Researcher: The target is a type II toxin-antitoxin system RelE/ParE family toxin from Segatella, or possibly one domain of it: MEVVWSDLALTQLDEVMDYVEEHFGLLTSQKVLHNILEKTDELAQYSTHGIYDARYTSWVSGQDMVIRHLLLAPNRVYYLIDGEQIVIMGIVHVKRSPQAVTSMIKRFLEEYDKNR

The starting binder is a nanobody: QLQLQESGPGLVKPSETLSLTCTVSGGSVSSDGYFWGWIRQPPGKGLEWIGDIYGLIFISYNPSLENRVTISVDTSKNQFSLKLSSVTAADTAVYYCARDEIDFITEEMTTVRGQGTLVTVSS

Folding the sequences together gives this model.
Amino acid sequence: MEVVWSDLALTQLDEVMDYVEEHFGLLTSQKVLHNILEKTDELAQYSTHGIYDARYTSWVSGQDMVIRHLLLAPNRVYYLIDGEQIVIMGIVHVKRSPQAVTSMIKRFLEEYDKNR
Amino acid sequence: QLQLQESGPGLVKPSETLSLTCTVSGGSVSSDGYFWGWIRQPPGKGLEWIGDIYGLIFISYNPSLENRVTISVDTSKNQFSLKLSSVTAADTAVYYCARDEIDFITEEMTTVRGQGTLVTVSS
């Protein structure tokens, strides 16, 4: 399976990494980045490792499409499984409102379906 | 047994900076696996998450406040702090400091919260 990142997820990752670099320096920021990338890259082999999101999965357009998330505290990393592709949809703090997560997922799916 | 106590001025003038400190006893702000943060409850409204720091590394803020809020930790005093700049009457609330822990299997959050301190923004 292939792991790809949405533009939003890359932006959110950059925000996390900029914070860590500012407060703890480049080497610490690189270690945090490598851990996030390692855990998300493992999804290529272990795509069902994350927690199943039944509500968000009910919104997908394809019968075999599934939405899951990894808990990488303090964040959840939401991803879509679509055939042989895994798309990292976003990185969201565990305390973000359900409405904010819902809006992110809906916007992603609208754009994803348009560009398939 | 972990205890959290808020301290700081109860009255702040508009346009100034609200500053609160949380003193931790019965535990350490340096302990791994915890969120150390602030929530508030404006009069007649629900609780609003302000922000937190996880593992002394990851700071996150409520997007509605992020341009005005700073959370910091002083490990030598076992304290963490909130600064909220450019306050208005809308920032009048009961402010709570809190420690959260998330269960990696169930994702349930366990919270220890201070008693809260009222901060009024008024001329």

Where do they meet?

Modeller: Numbering runs sequentially along each chain, not by an antibody scheme. The binder's CDR2 lies against the target's helical residues V16, Y19, V20, F24 and V32, and its loop residues A73 and P74. CDR3 reaches the target's I51, H69, L71 and R76, while several parts of the binder meet the stretch from H93 to R96. All structures and binding changes here are computed, not measured in the lab.

Researcher: True or false: with E107D, the binder no longer binds as well as the starting design.

Modeller: True, it is predicted to bind less well, so E107 stays. This CDR3 glutamate rests against the target's I51, H69 and L71, with a hydrogen bond to H69 and a salt bridge to R76. Aspartate keeps both polar links but loses the packing against H69 and L71, probably because it is a carbon shorter. Elsewhere, the backbone of binder I59 gains a hydrogen bond to target Y19, and binder P63 leaves target R96.

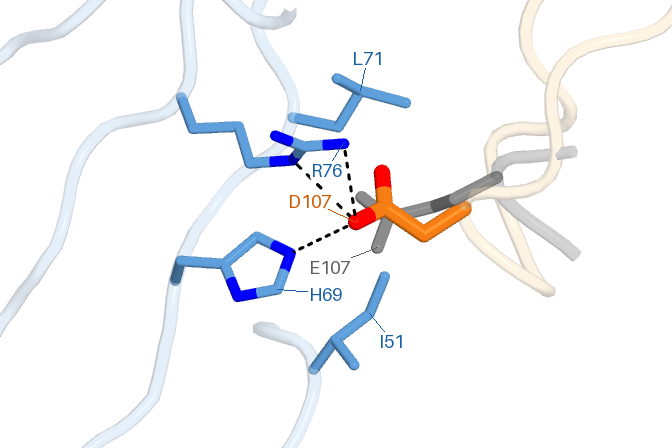
E107D beside target I51, H69, L71 and R76, with the old side chain gray, the new one orange and target residues blue. The close-ups each come from a single predicted structure, whose polar contacts are dashed; the description keeps to bonds found in a majority of the models.

Researcher: Say what S60G does to the interaction.

Modeller: It tightens the predicted interaction and gives the best design so far. In CDR2, S60 sits against the target's H93, whereas glycine hardly reaches it. Reduced contact doesn't explain the gain, though glycine's backbone freedom may help neighbouring residues settle.

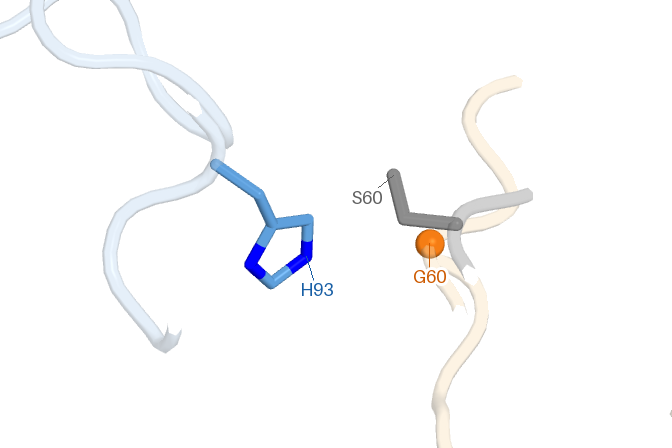
S60G beside target H93.

Researcher: What verdict would you give F58Y/I102L?

Modeller: Unfavourable; predicted binding goes down, and neither swap is kept. F58 in CDR2 nestles among the target's nonpolar V16, V20, V32 and P74. Tyrosine adds a polar hydroxyl and loses V16. In CDR3, leucine at 102 keeps target L71 but loses V94, and binder I57 also parts from target V20. Either swap could be responsible.

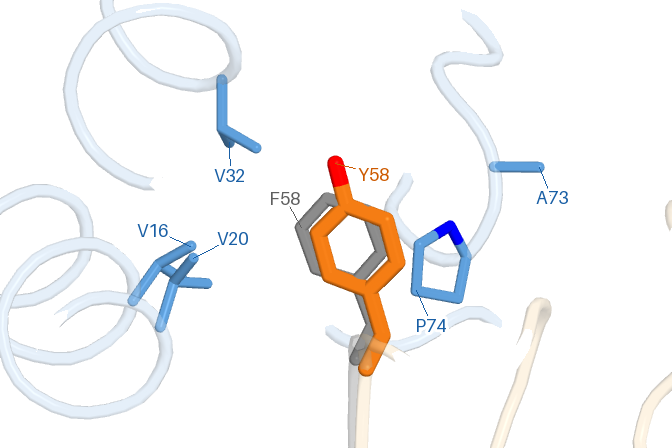
F58Y among target V16, V20, V32, A73 and P74.

Researcher: Can you tell me whether E107D improves or worsens binding with G60 in place?

Modeller: It worsens predicted binding again and is dropped. Aspartate still bonds to the target's H69 and R76 and touches I51, but no longer fits snugly against H69 and L71. The same loss in both backgrounds suggests that reach matters as well as charge.

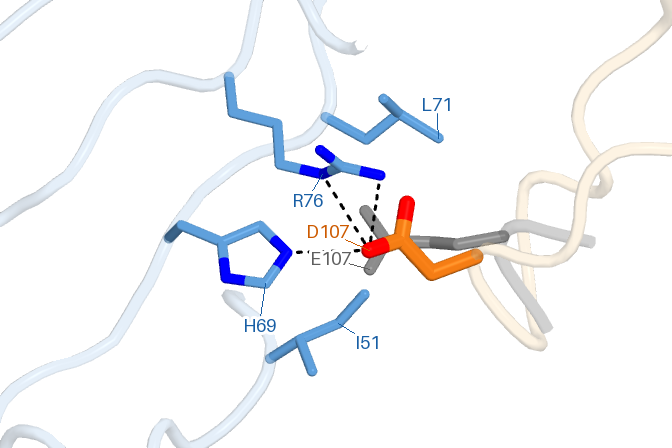
E107D with target I51, H69, L71 and R76.

Researcher: True or false: I57F binds less well than the best design so far.

Modeller: False; it is expected to bind about as well, and I57 stays. This CDR2 isoleucine touches the target's V20 and F24, while phenylalanine touches only F24. Contact between the aromatic rings may compensate, or V20 may matter little to this position.

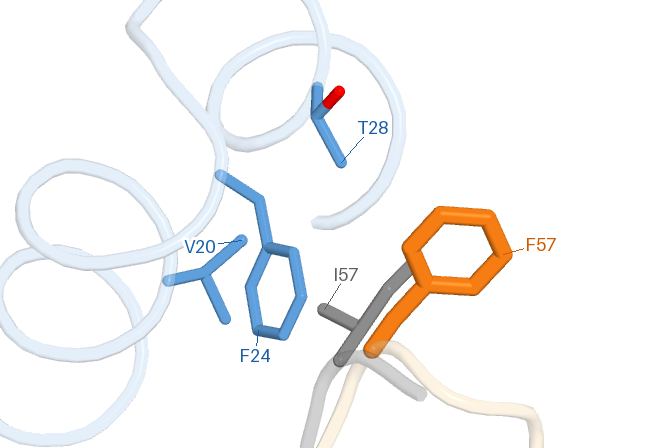
I57F near target V20, F24 and T28.

Researcher: What does Y54V do to the interaction?

Modeller: It loosens the predicted interaction greatly, so Y54 remains. This CDR2 tyrosine lies against the target's A73 and P74. The valine variant cannot be placed reliably on the target, so its contacts are unknown. A short, branched side chain plausibly cannot cover the loop as the ring does.

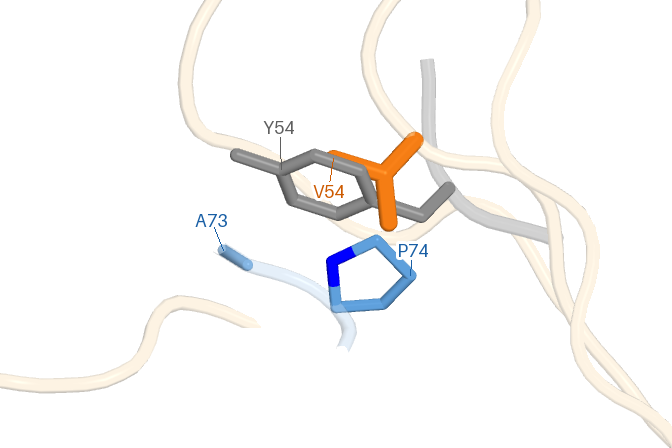
Y54V beside target A73 and P74.

Researcher: What is your verdict on E107V?

Modeller: Strongly unfavourable; predicted binding falls sharply and the swap is discarded. No dependable bound structure emerges. Valine cannot supply glutamate's hydrogen bond to target H69 or its salt bridge to R76, which may be why it fares worse than aspartate.

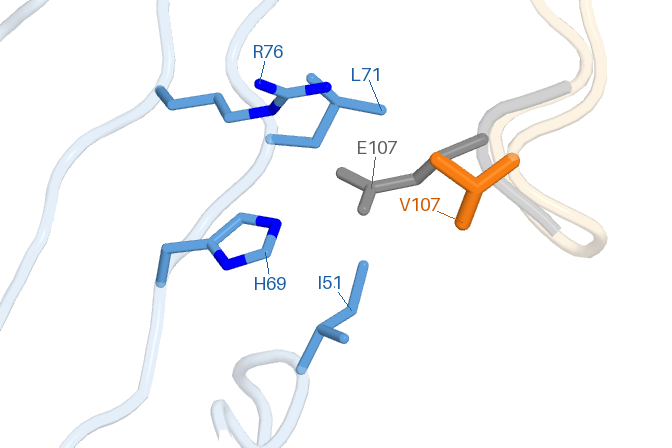
E107V with target I51, H69, L71 and R76.

Researcher: Does I57V/D103V improve or worsen binding?

Modeller: It worsens predicted binding, and both swaps are left behind. The smaller valine at 57 keeps target V20 but trades F24 for T28. In CDR3, D103 only grazes target L71, and valine there finds no lasting partner. Losing F24 could matter, as could removing a charge from the loop, but this round cannot separate them.

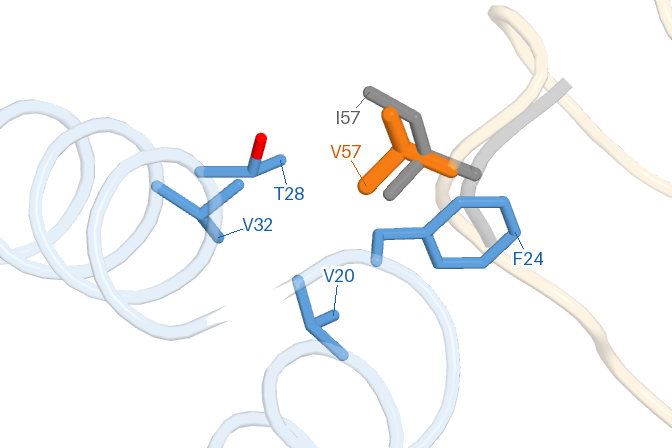
I57V near target V20, F24, T28 and V32.

Researcher: True or false: D100Q weakens binding.

Modeller: False; modelled binding is about the same, and D100 is retained. This CDR3 aspartate sits against the target's K95 and forms a salt bridge with it. Glutamine offers a hydrogen bond instead. A neutral polar partner seems sufficient, perhaps because binder D52 also pairs with that lysine.

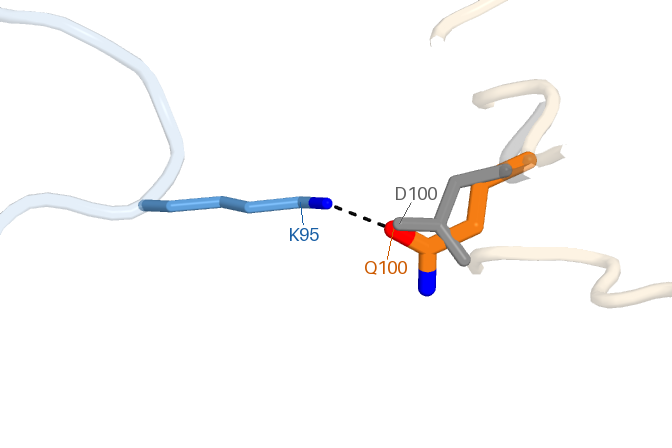
D100Q beside target K95.

Researcher: Say what F58V does to the interaction.

Modeller: It loosens the computed interaction severely, so F58 stays. Phenylalanine bridges the target's helical V16, V20 and V32 and its loop residue P74. With valine, the binder's placement is uncertain. Valine is hydrophobic too, but presumably too small to span that space.

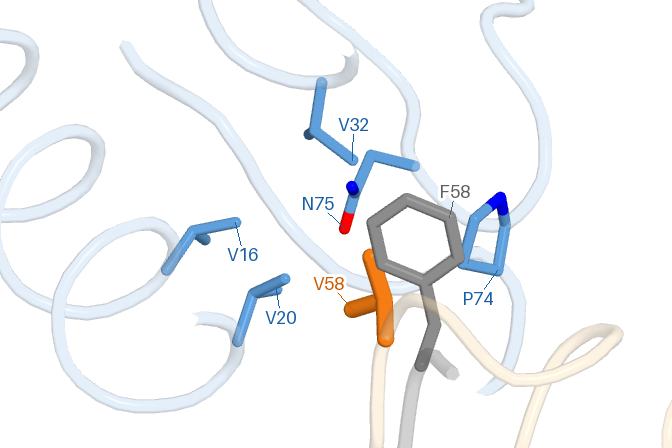
F58V among target V16, V20, V32, P74 and N75.

Researcher: How would you judge E107I?

Modeller: Very unfavourable; expected binding drops steeply, and glutamate is kept. The complex is too uncertain to read contacts from. Isoleucine might seem suited to the target's I51 and L71, but nonpolar bulk apparently cannot replace the polar links to H69 and R76.

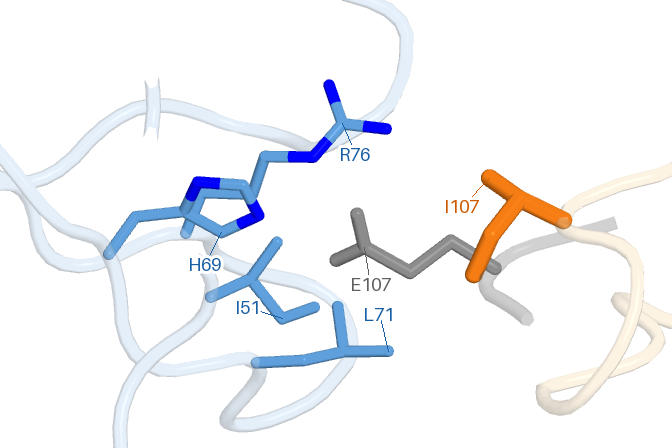
E107I with target I51, H69, L71 and R76.

Researcher: Can you tell me whether E107W improves or worsens binding?

Modeller: It worsens predicted binding greatly and is set aside, again with no trustworthy bound arrangement. Tryptophan has reach but no negative charge for the target's R76, and its rigid rings may crowd the space by I51, H69 and L71 where glutamate fits.

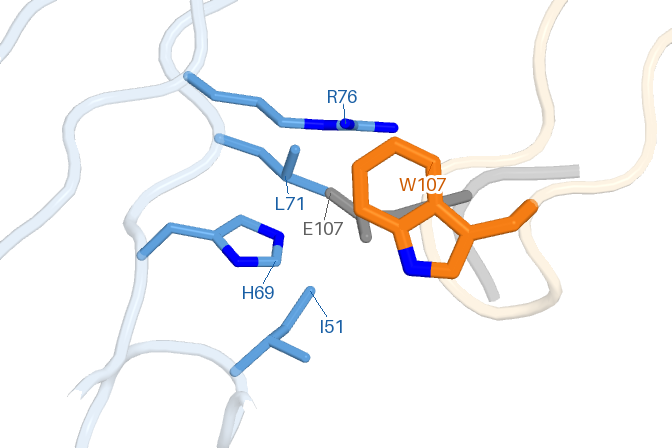
E107W with target I51, H69, L71 and R76.

Researcher: True or false: with F104E, the binder falls behind the best design so far.

Modeller: False; it is predicted to bind better, and F104E is carried forward with S60G. In CDR3, F104 leans on the target's L71 and A73, while glutamate merely brushes L71. No new contact accounts for the gain. One possibility is that this position is exposed enough to prefer a charged side chain facing water.

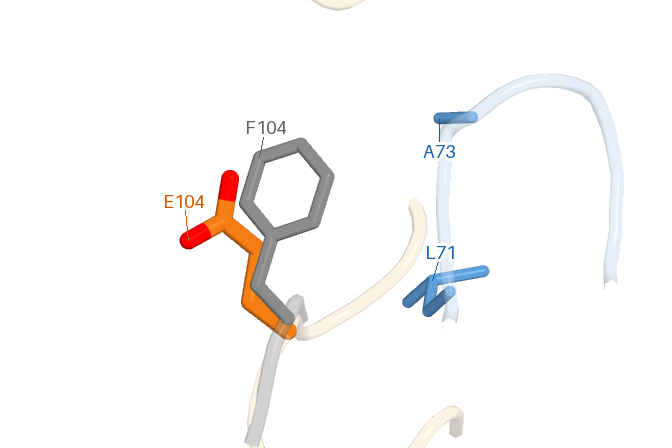
F104E beside target L71 and A73.

Researcher: What does Y54I do to the interaction?

Modeller: It loosens the modelled interaction drastically, so tyrosine stays. The binder has no well-defined position on the target. Isoleucine is larger than valine yet also fares badly, suggesting that the target's A73 and P74 favor a broad ring over a branched aliphatic group.

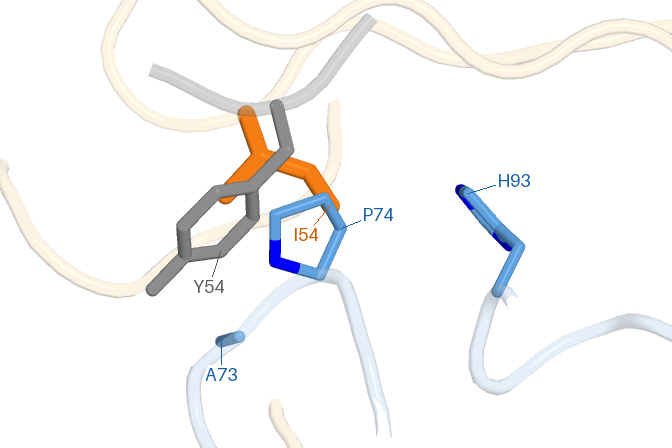
Y54I near target A73, P74 and H93.

Researcher: What verdict would you give F58K?

Modeller: Strongly unfavourable; predicted binding goes far down, and F58 is kept. In the best design so far, its ring touches the target's V16, V32 and P74. Lysine retains V32 and P74 and hydrogen-bonds to the backbone of target A73, but loses V16. Binder F35 also loses target K95, and binder I57 loses target F24. The new bond probably cannot repay the cost of putting a charge in nonpolar surroundings.

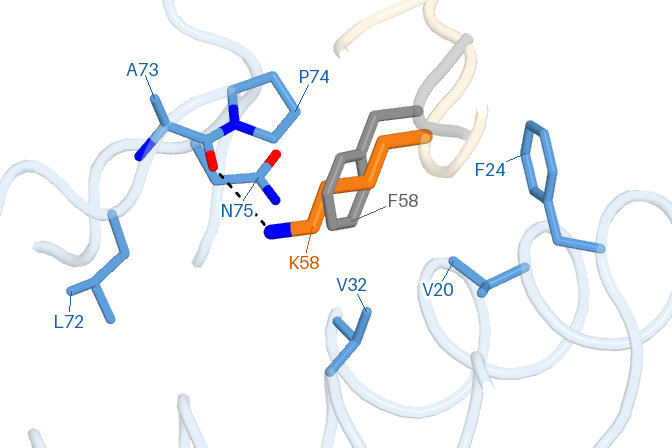
F58K among target V20, F24, V32, L72, A73, P74 and N75.

Researcher: Does I59H/I102V improve or worsen binding?

Modeller: It worsens computed binding by a wide margin, and neither swap is adopted. Histidine at CDR2 position 59 keeps isoleucine's contact with target Y19 and adds a hydrogen bond to it. The shorter valine at 102 holds target L71 but loses V94, as leucine does. That makes V94 a suspect, although neither swap at 102 is tested alone.

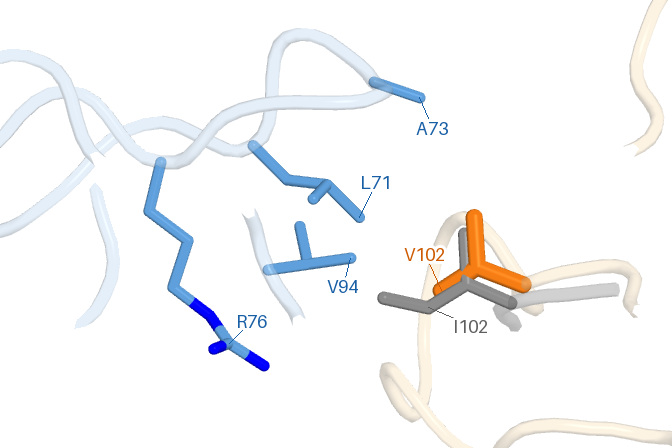
I102V near target L71, A73, R76 and V94.

Researcher: True or false: G55D/I57L binds less well than the best design so far.

Modeller: False; predicted binding improves, and both CDR2 swaps are kept. Neither glycine nor aspartate at 55 contacts the target consistently. Leucine at 57 keeps target F24 and gives up V20. Binder F35 and D52 lose their packing against target K95, though D52 keeps its salt bridge. These contacts don't explain the improvement, and neither swap can take the credit alone.

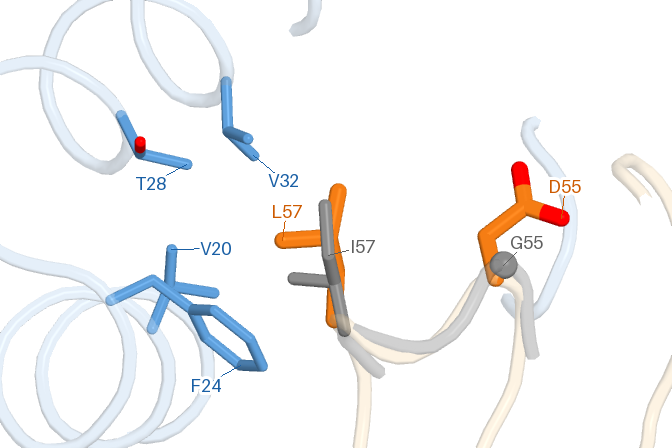
G55D/I57L near target V20, F24, T28 and V32.

Researcher: Which design comes out best overall?

Modeller: The one carrying G55D/I57L/S60G/F104E. It is predicted to bind far better than the start, with a confidently modelled interface: QLQLQESGPGLVKPSETLSLTCTVSGGSVSSDGYFWGWIRQPPGKGLEWIGDIYDLLFIGYNPSLENRVTISVDTSKNQFSLKLSSVTAADTAVYYCARDEIDEITEEMTTVRGQGTLVTVSS

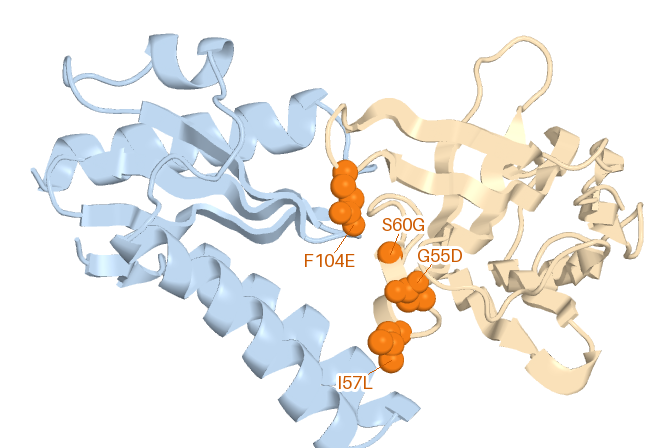
The whole final complex, with the target pale blue, the binder pale orange and side chains that differ from the start as orange spheres.

Researcher: So what does this target want from a binder?

Modeller: The predictions favor tyrosine at binder position 54 against the target's A73 and P74, and phenylalanine at 58 among its V16, V20, V32 and P74. At 107 they favor glutamate, which pairs with the target's H69 and R76 while also reaching L71. They argue against branched aliphatic residues at 54, valine or lysine at 58, and a shorter acid or a hydrophobic residue at 107.

More tentatively, they favor isoleucine at 102 to touch both target L71 and V94, and a hydrophobic residue at 57 large enough to reach target F24. Position 100 accepts aspartate or glutamine opposite target K95. Binder F35, W49, D52 and M109 also line the target's H93 to K95 stretch, but their preferences are untested.

More contact is not always better in these predictions: they favor glycine at 60 and glutamate at 104, along with the D55 and L57 pair, although each of these changes leaves less direct contact with the target.